How does a small helical protein hold a surface that is greasy in the middle and charged around the edge? That is the problem posed by the THUMP domain of the ribosomal RNA large subunit methyltransferase K/L from Photobacterium profundum. On the face considered here, Met28, Leu32, Ala35 and Ala36 offer nonpolar surface, while Arg25, Asp26, Asp29, Asp76, Arg77 and Lys80 bring charges of both signs. A binder must cover the first group without leaving the second unanswered.

Target sequence: TAYRCCLWTRISSRIIQVLSEFTVRDDMDLYLGAAAINWTEYFSNATRIVVDFNGTNREIRNSQYGAMKVKDAIVDRFTKADLRRPNIDREQPDLRIHMRLSGEKGVLGLDM

The starting binder is a 70-residue bundle of three helices.

Starting binder: SIYEFKERLMRILKKLGYSKEEAEEYWNQLIQNYIEYFESKEEPSDEDYKNLYEFIDLGFKAIDRYEDLQ

Predicted complex (target, then binder):
């Protein structure tokens, strides 16, 4: 079993399991950073997910676009592994994926 | 191959203004979890290698898209 990062952080009153921190200067960086995580080790394709993307920077000026790029990386991980993609459910997700972008620093994790 | 992925990525990072040191750090951070994972295992499984190569394939896809948009 792959060793998971156990770092936890508090943002306001929320607890986030941090999976990765990486530089985001453009959308290629964002995609690569997100795709480097083997998402299939954290949840199955039966899990309903939503990506909450917080913040913008000079290149990622739209958080909805940022959320889409993270979602694309997650979906691509599942399809590359020959699995059905997980469903996106904004109303009743089983799991929230949290991305915070501050300047060029991105923090990507699971909102438990 | 992972060699080819690294070479192509380094060229893009140089075009984006990364110094050689910044680009090496980028690479190390991108691949570091894989390196640490493999170093912690006595016998990495076929799935461990598959996970790495699946990421590398996605990496090429991302690089191809970047280059197509230039």

Every structure and every verdict below comes from computation; nothing has been measured in a laboratory. Each round tests one or two swaps on the parent, the best design so far.

### Round 1: Q29L and A62S

This round pairs Q29L in helix 2 with A62S in helix 3. The pair is predicted to be harmful, by a wide margin, and the parent stays. In the parent, Gln29 only grazes the target's Thr23, and Leu29 does little more, brushing Glu21 and Thr23. Ala62 packs against target Tyr31 and Leu32, whereas Ser62 keeps only Tyr31. A polar hydroxyl may suit the greasy Leu32 poorly, but the whole pose also shifts, and the two swaps cannot be separated.

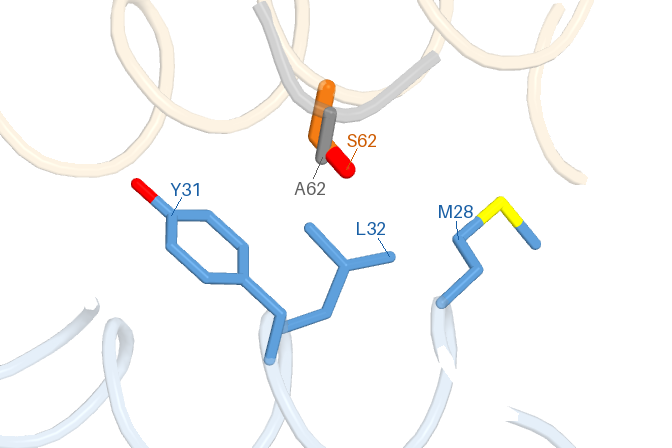
A62S, with the old side chain in gray, the new one in orange and target residues Met28, Tyr31 and Leu32 in blue. The close-ups each come from a single predicted structure, whose polar contacts are dashed; the text counts only contacts that most of the models share.

### Round 2: Q29Y

Here Q29Y is tried alone. It is expected to reduce affinity sharply, so the parent is unchanged. Gln29 has only a light contact with target Thr23 to lose. The model finds no reliable placement for the Tyr29 variant, leaving no new contacts to read. A plausible inference is that a bulky, rigid ring is hard to fit at this spot.

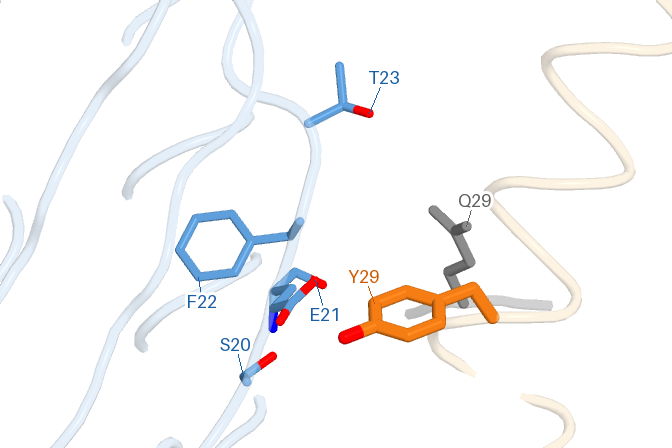
Q29Y laid onto the earlier design's pose, with target residues Ser20, Glu21, Phe22 and Thr23.

### Round 3: Y26I

The swap is Y26I, in the middle of helix 2. It is far inferior to the parent by the score, and is dropped. Tyr26 packs on the target's Asp29 and hydrogen-bonds to it; with Ile26, the predicted complex is no longer dependable. Isoleucine lacks both the aromatic ring and the hydroxyl, so losing either could be to blame, and this round alone cannot say which.

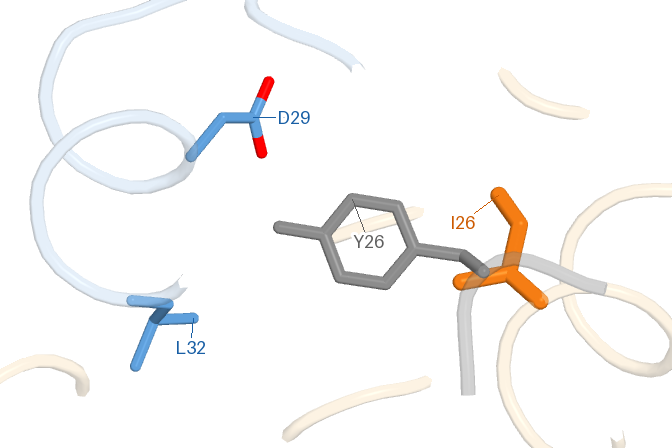
Y26I laid onto the earlier design's pose, with target residues Asp29 and Leu32.

### Round 4: F60N

F60N changes a helix 3 residue. The variant is predicted to bind more tightly, and it becomes the new parent. Yet neither Phe60 nor Asn60 has a lasting contact with the target, and the one recorded change elsewhere is a loss: Ala62 no longer packs on target Leu32. The interface therefore doesn't explain the gain. If position 60 faces water, a polar side chain would be more at home there than a large greasy one.

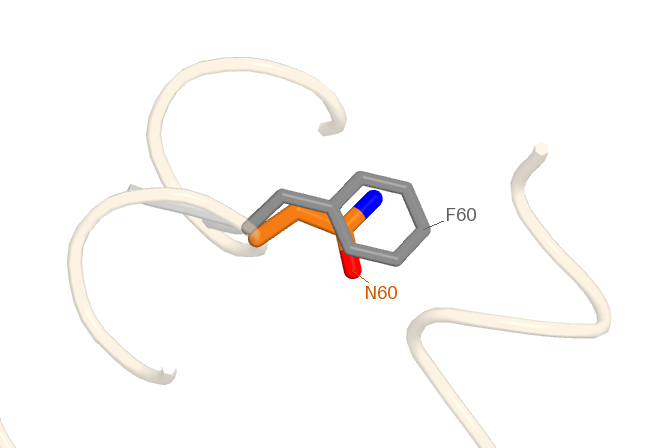
F60N, where no target residue is close enough to be drawn.

### Round 5: Y37E and D57P

Two swaps arrive together, Y37E in helix 2 and D57P in helix 3. Together they are predicted to bind far more weakly, and the parent, with Asn60, is kept. Tyr37 packs on target Thr1 and Tyr3 and hydrogen-bonds to the backbone of Thr1. Asp57 forms a salt bridge with target Lys80. Neither replacement has a trustworthy pose. Proline is a well-known helix breaker, which may be part of the trouble, though the share owed to Y37E remains unknown.

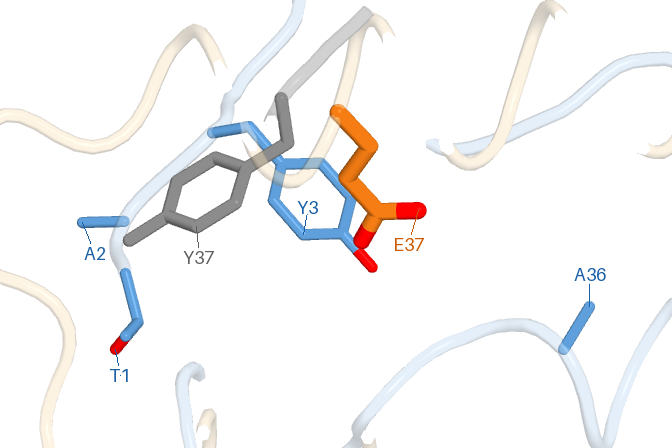
Y37E laid onto the earlier design's pose, with target residues Thr1, Ala2, Tyr3 and Ala36.

### Round 6: Y34F and Y66L

Y34F in helix 2 is joined by Y66L near the end of helix 3. The combination is predicted to be very harmful, and the parent stands. Tyr34 packs on the target's Ala36, hydrogen-bonds to that residue's backbone and also hydrogen-bonds to Arg77. Tyr66 packs on target Met28. The variant's contacts can't be read with confidence, but phenylalanine has no hydroxyl with which to replace those hydrogen bonds. That is a likely factor, not a proven one, since Y66L changes too.

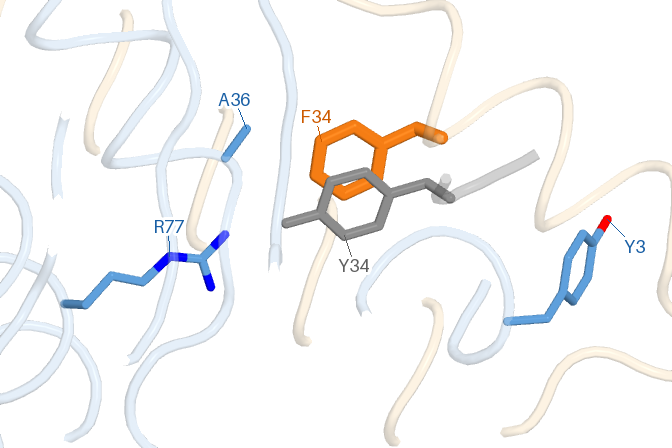
Y34F, with target residues Tyr3, Ala36 and Arg77.

### Round 7: L9R and L30F

Now L9R in helix 1 and L30F in helix 2 are made at once. By the score the result is far inferior, and neither is carried forward. Leu9 lightly touches target Met28 and Leu32, and Leu30 packs on Leu32. No dependable pose emerges for the variant. Placing a charged arginine beside nonpolar residues is one possible cost; whether the larger ring at position 30 adds to it can't be told.

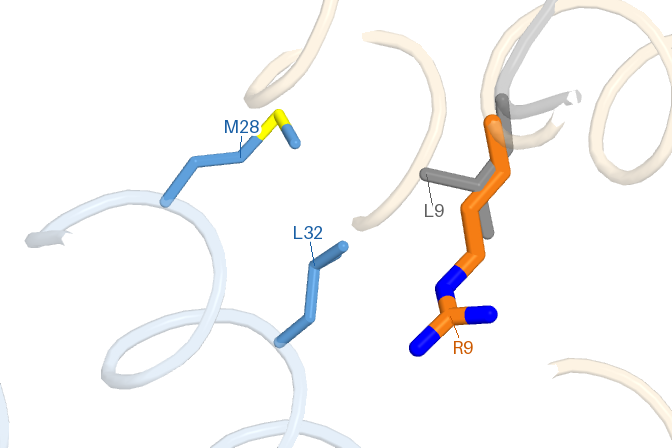
L9R laid onto the earlier design's pose, with target residues Met28 and Leu32.

### Round 8: L58N

L58N is a single swap in helix 3. It is expected to reduce affinity by a large amount, and the parent remains. Leu58 packs against target Asp76, Arg77 and Lys80, whose side chains include carbon-rich stretches as well as charges. The model gives Asn58 no reliable position. Asparagine is more polar and offers less nonpolar surface, so weaker packing is a reasonable inference.

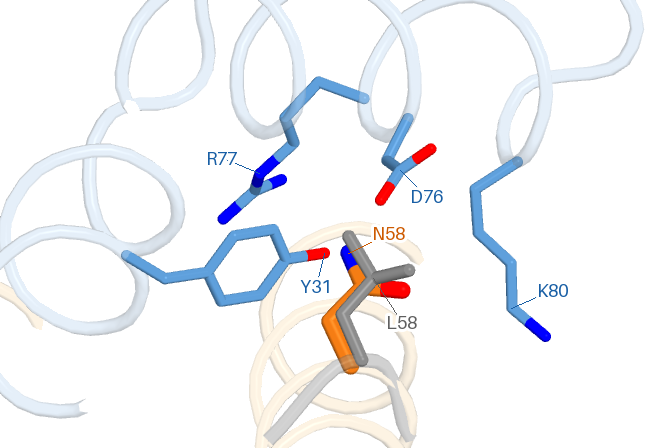
L58N laid onto the earlier design's pose, with target residues Tyr31, Asp76, Arg77 and Lys80.

### Round 9: L16K

L16K puts a positive charge near the end of helix 1. The swap is expected to enhance affinity, and Lys16 joins Asn60 in the new parent. Leu16 scarcely meets target Asp26; Lys16 forms salt bridges with Asp26 and Asp29 and packs on Met28. Opposite charges are the natural explanation. Nearby, the binder's Glu22 gains a salt bridge with target Arg25, Gln29 gains a hydrogen bond to the backbone of Thr23, and Tyr18 trades its hydrogen bond with Arg25 for one with Asp29.

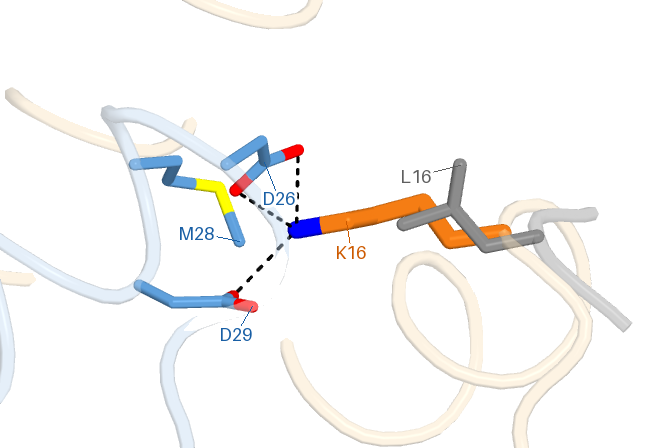
L16K, with target residues Asp26, Met28 and Asp29.

### Round 10: K6R

K6R exchanges one positive side chain for another in helix 1. It is predicted to be harmless, with no real change, so the parent is retained. Neither Lys6 nor Arg6 holds a steady contact with the target. With the charge preserved and no interface role to disturb, a flat result is unsurprising.

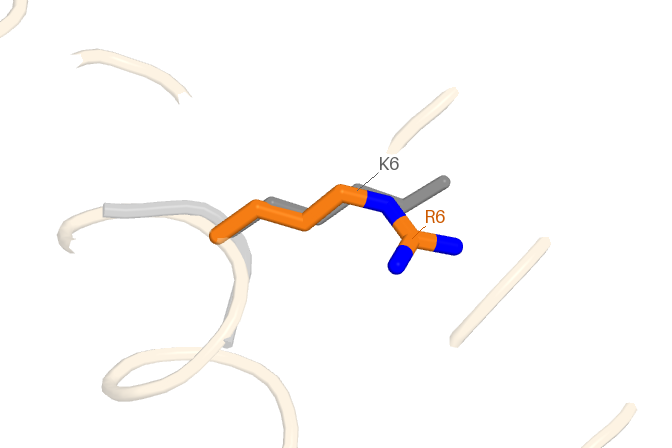
K6R, where no target residue is close enough to be drawn.

### Round 11: E22M and Q29R

Both swaps, E22M and Q29R, lie in helix 2. The pair is predicted to bind about as well as the parent, which is kept. Glu22 gives up its salt bridge with target Arg25, and Met22 merely brushes that residue. Gln29 gives up hydrogen bonds to Thr23 and its backbone, while Arg29 lightly touches Glu21 and Phe22. Leu30 also stops packing on Ala36. The contacts don't show why so many losses cost so little.

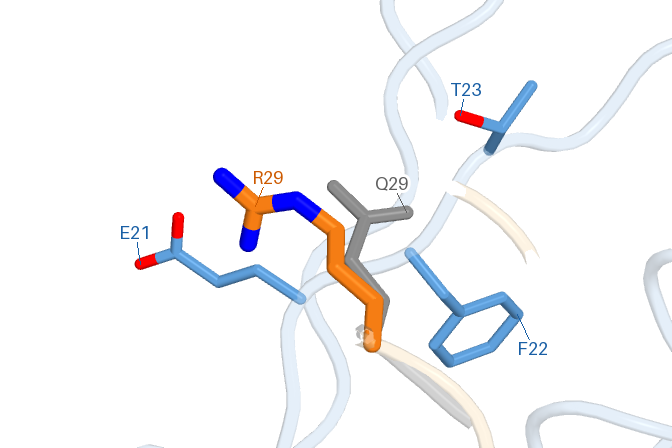
Q29R, with target residues Glu21, Phe22 and Thr23.

### Round 12: Y66E

Y66E revisits the end of helix 3. By the score it is neither superior nor inferior, and the parent continues. Glu66 still packs on target Met28, as Tyr66 does, but its negative charge sits close to Asp27. Lys16 loses its salt bridge with Asp29 and Leu30 its packing on Ala36, while Asn51 gains a hydrogen bond to Arg77. Gains and losses may roughly cancel.

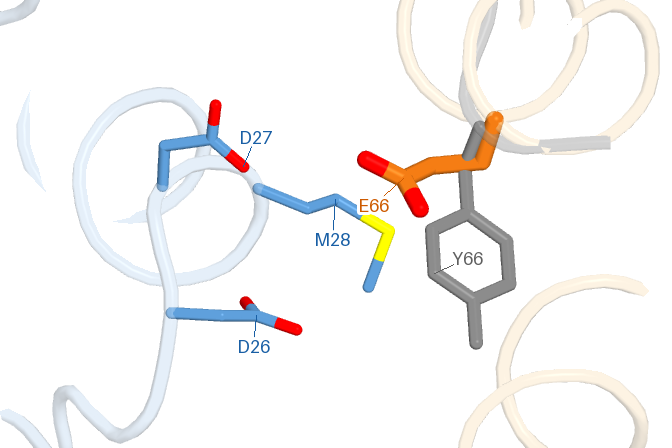
Y66E, with target residues Asp26, Asp27 and Met28.

### Round 13: K61E

K61E reverses a charge in helix 3. The swap is predicted to be harmless, neither raising nor lowering affinity noticeably, and the parent holds. Lys61 sits near target Lys80, like charge beside like; Glu61 makes a salt bridge with it instead. However, Asp57 loses its own salt bridge with Lys80. One attraction seems to replace another, which would fit the level result.

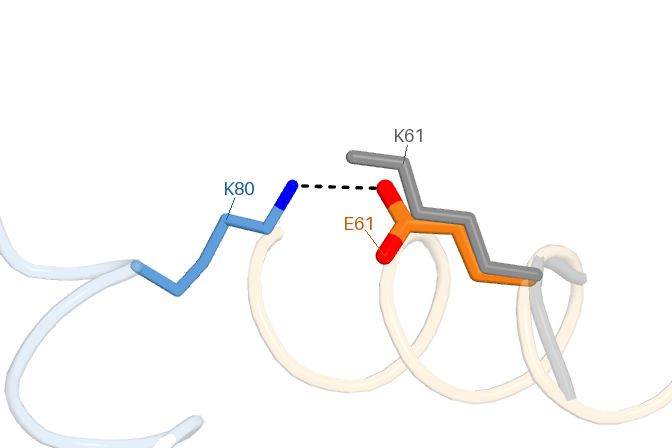
K61E, with target residue Lys80.

### Round 14: F5M and L58Y

F5M in helix 1 accompanies L58Y in helix 3. This pair is predicted to bind far more weakly, leaving the parent in place. Position 5 has no steady target contact before or after. Tyr58 keeps Leu58's packing on target Asp76, Arg77 and Lys80, and adds hydrogen bonds to Arg77 and the backbone of Asp76. Elsewhere, though, Leu30 and Tyr34 stop packing on Ala36, and Gln29 loses its bond to the Thr23 backbone. The larger side chain may disturb its surroundings, but F5M could also contribute.

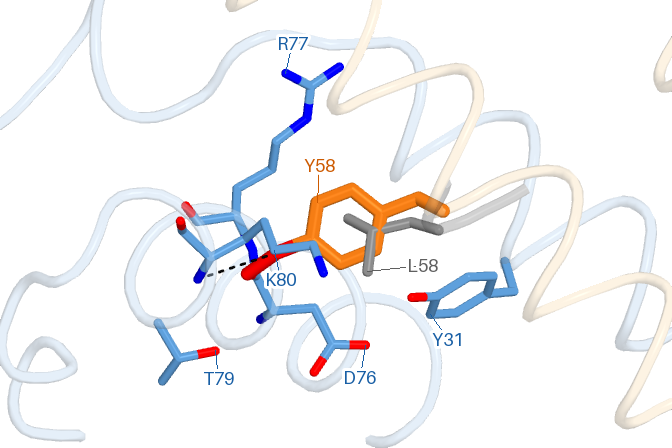
L58Y, with target residues Tyr31, Asp76, Arg77, Thr79 and Lys80.

### Round 15: Y26F

Y26F removes only a hydroxyl from helix 2. It is predicted to be harmless, about level with the parent, which does not change. Phe26 loses the hydrogen bond to target Asp29 but still packs on that residue, and now on Thr23 and Leu32 too. Added nonpolar packing may offset the lost bond. Set beside Y26I, this suggests that the ring matters more than the hydroxyl.

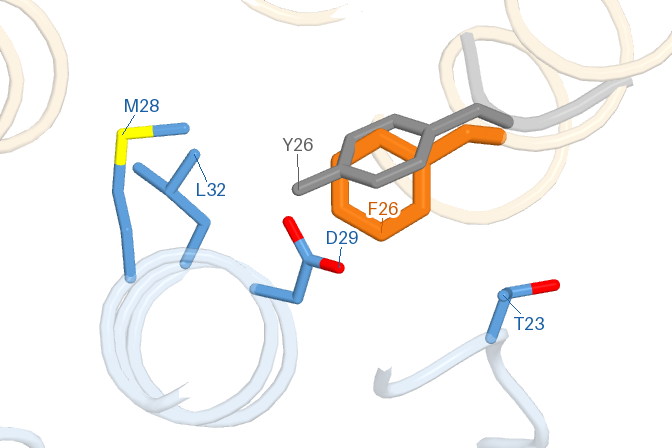
Y26F, with target residues Thr23, Met28, Asp29 and Leu32.

### Round 16: Y26F and E54D

Y26F returns, this time with E54D in helix 3. Together they are superior to the parent by the score, and both are carried forward. Phe26 makes the same contacts as before. Asp54 still packs on target Lys80 but lets go of Ala81, while the binder's Lys50 gains a hydrogen bond to the backbone of Lys80. Since Y26F alone is level, the improvement appears to need E54D, though whether E54D would suffice alone is untested. The new hydrogen bond is a possible reason.

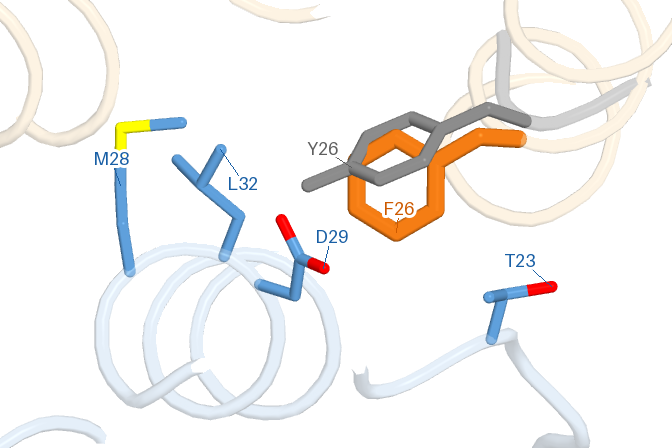
Y26F, with target residues Thr23, Met28, Asp29 and Leu32.

### The final design

The last parent is the best design overall, predicted to bind far more tightly than the start. It carries L16K, Y26F, E54D and F60N.

Final binder: SIYEFKERLMRILKKKGYSKEEAEEFWNQLIQNYIEYFESKEEPSDEDYKNLYDFIDLGNKAIDRYEDLQ

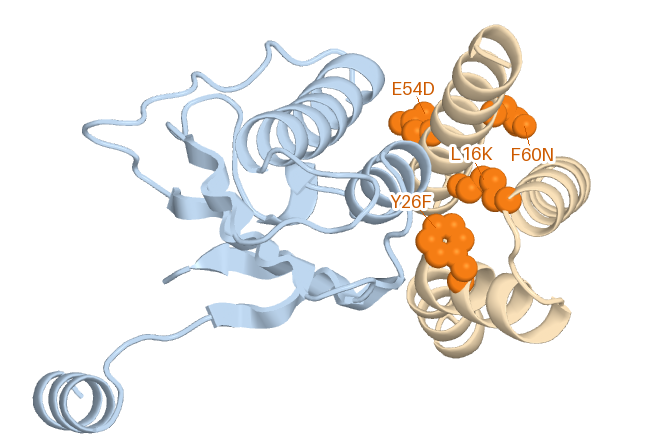
The whole final complex, with the target in pale blue, the binder in pale orange and the side chains that differ from the start as orange spheres.

### What this target wants from a binder

The predictions favor a nonpolar core with charges matched around it. At position 26 an aromatic ring is favored over isoleucine, with or without a hydroxyl, to cover target Asp29 and its neighbors. At position 58 leucine is the safest choice: asparagine fares badly alone, and tyrosine does so alongside F5M. Leu30, Tyr34 and Ala62 line the same nonpolar region and are best left alone, although their swaps were tested only in pairs.

Around the edge, a lysine at position 16 answers Asp26 and Asp29, and an acid at position 57 or 61 can answer Lys80. Position 29 is less clear: glutamine works, arginine is tolerated beside E22M, and tyrosine is best avoided. Position 66 accepts tyrosine or glutamate. Proline within helix 3 looks risky, though it was tried only with Y37E. Finally, position 60 shows that a residue away from the interface can still matter, with asparagine preferred there over phenylalanine.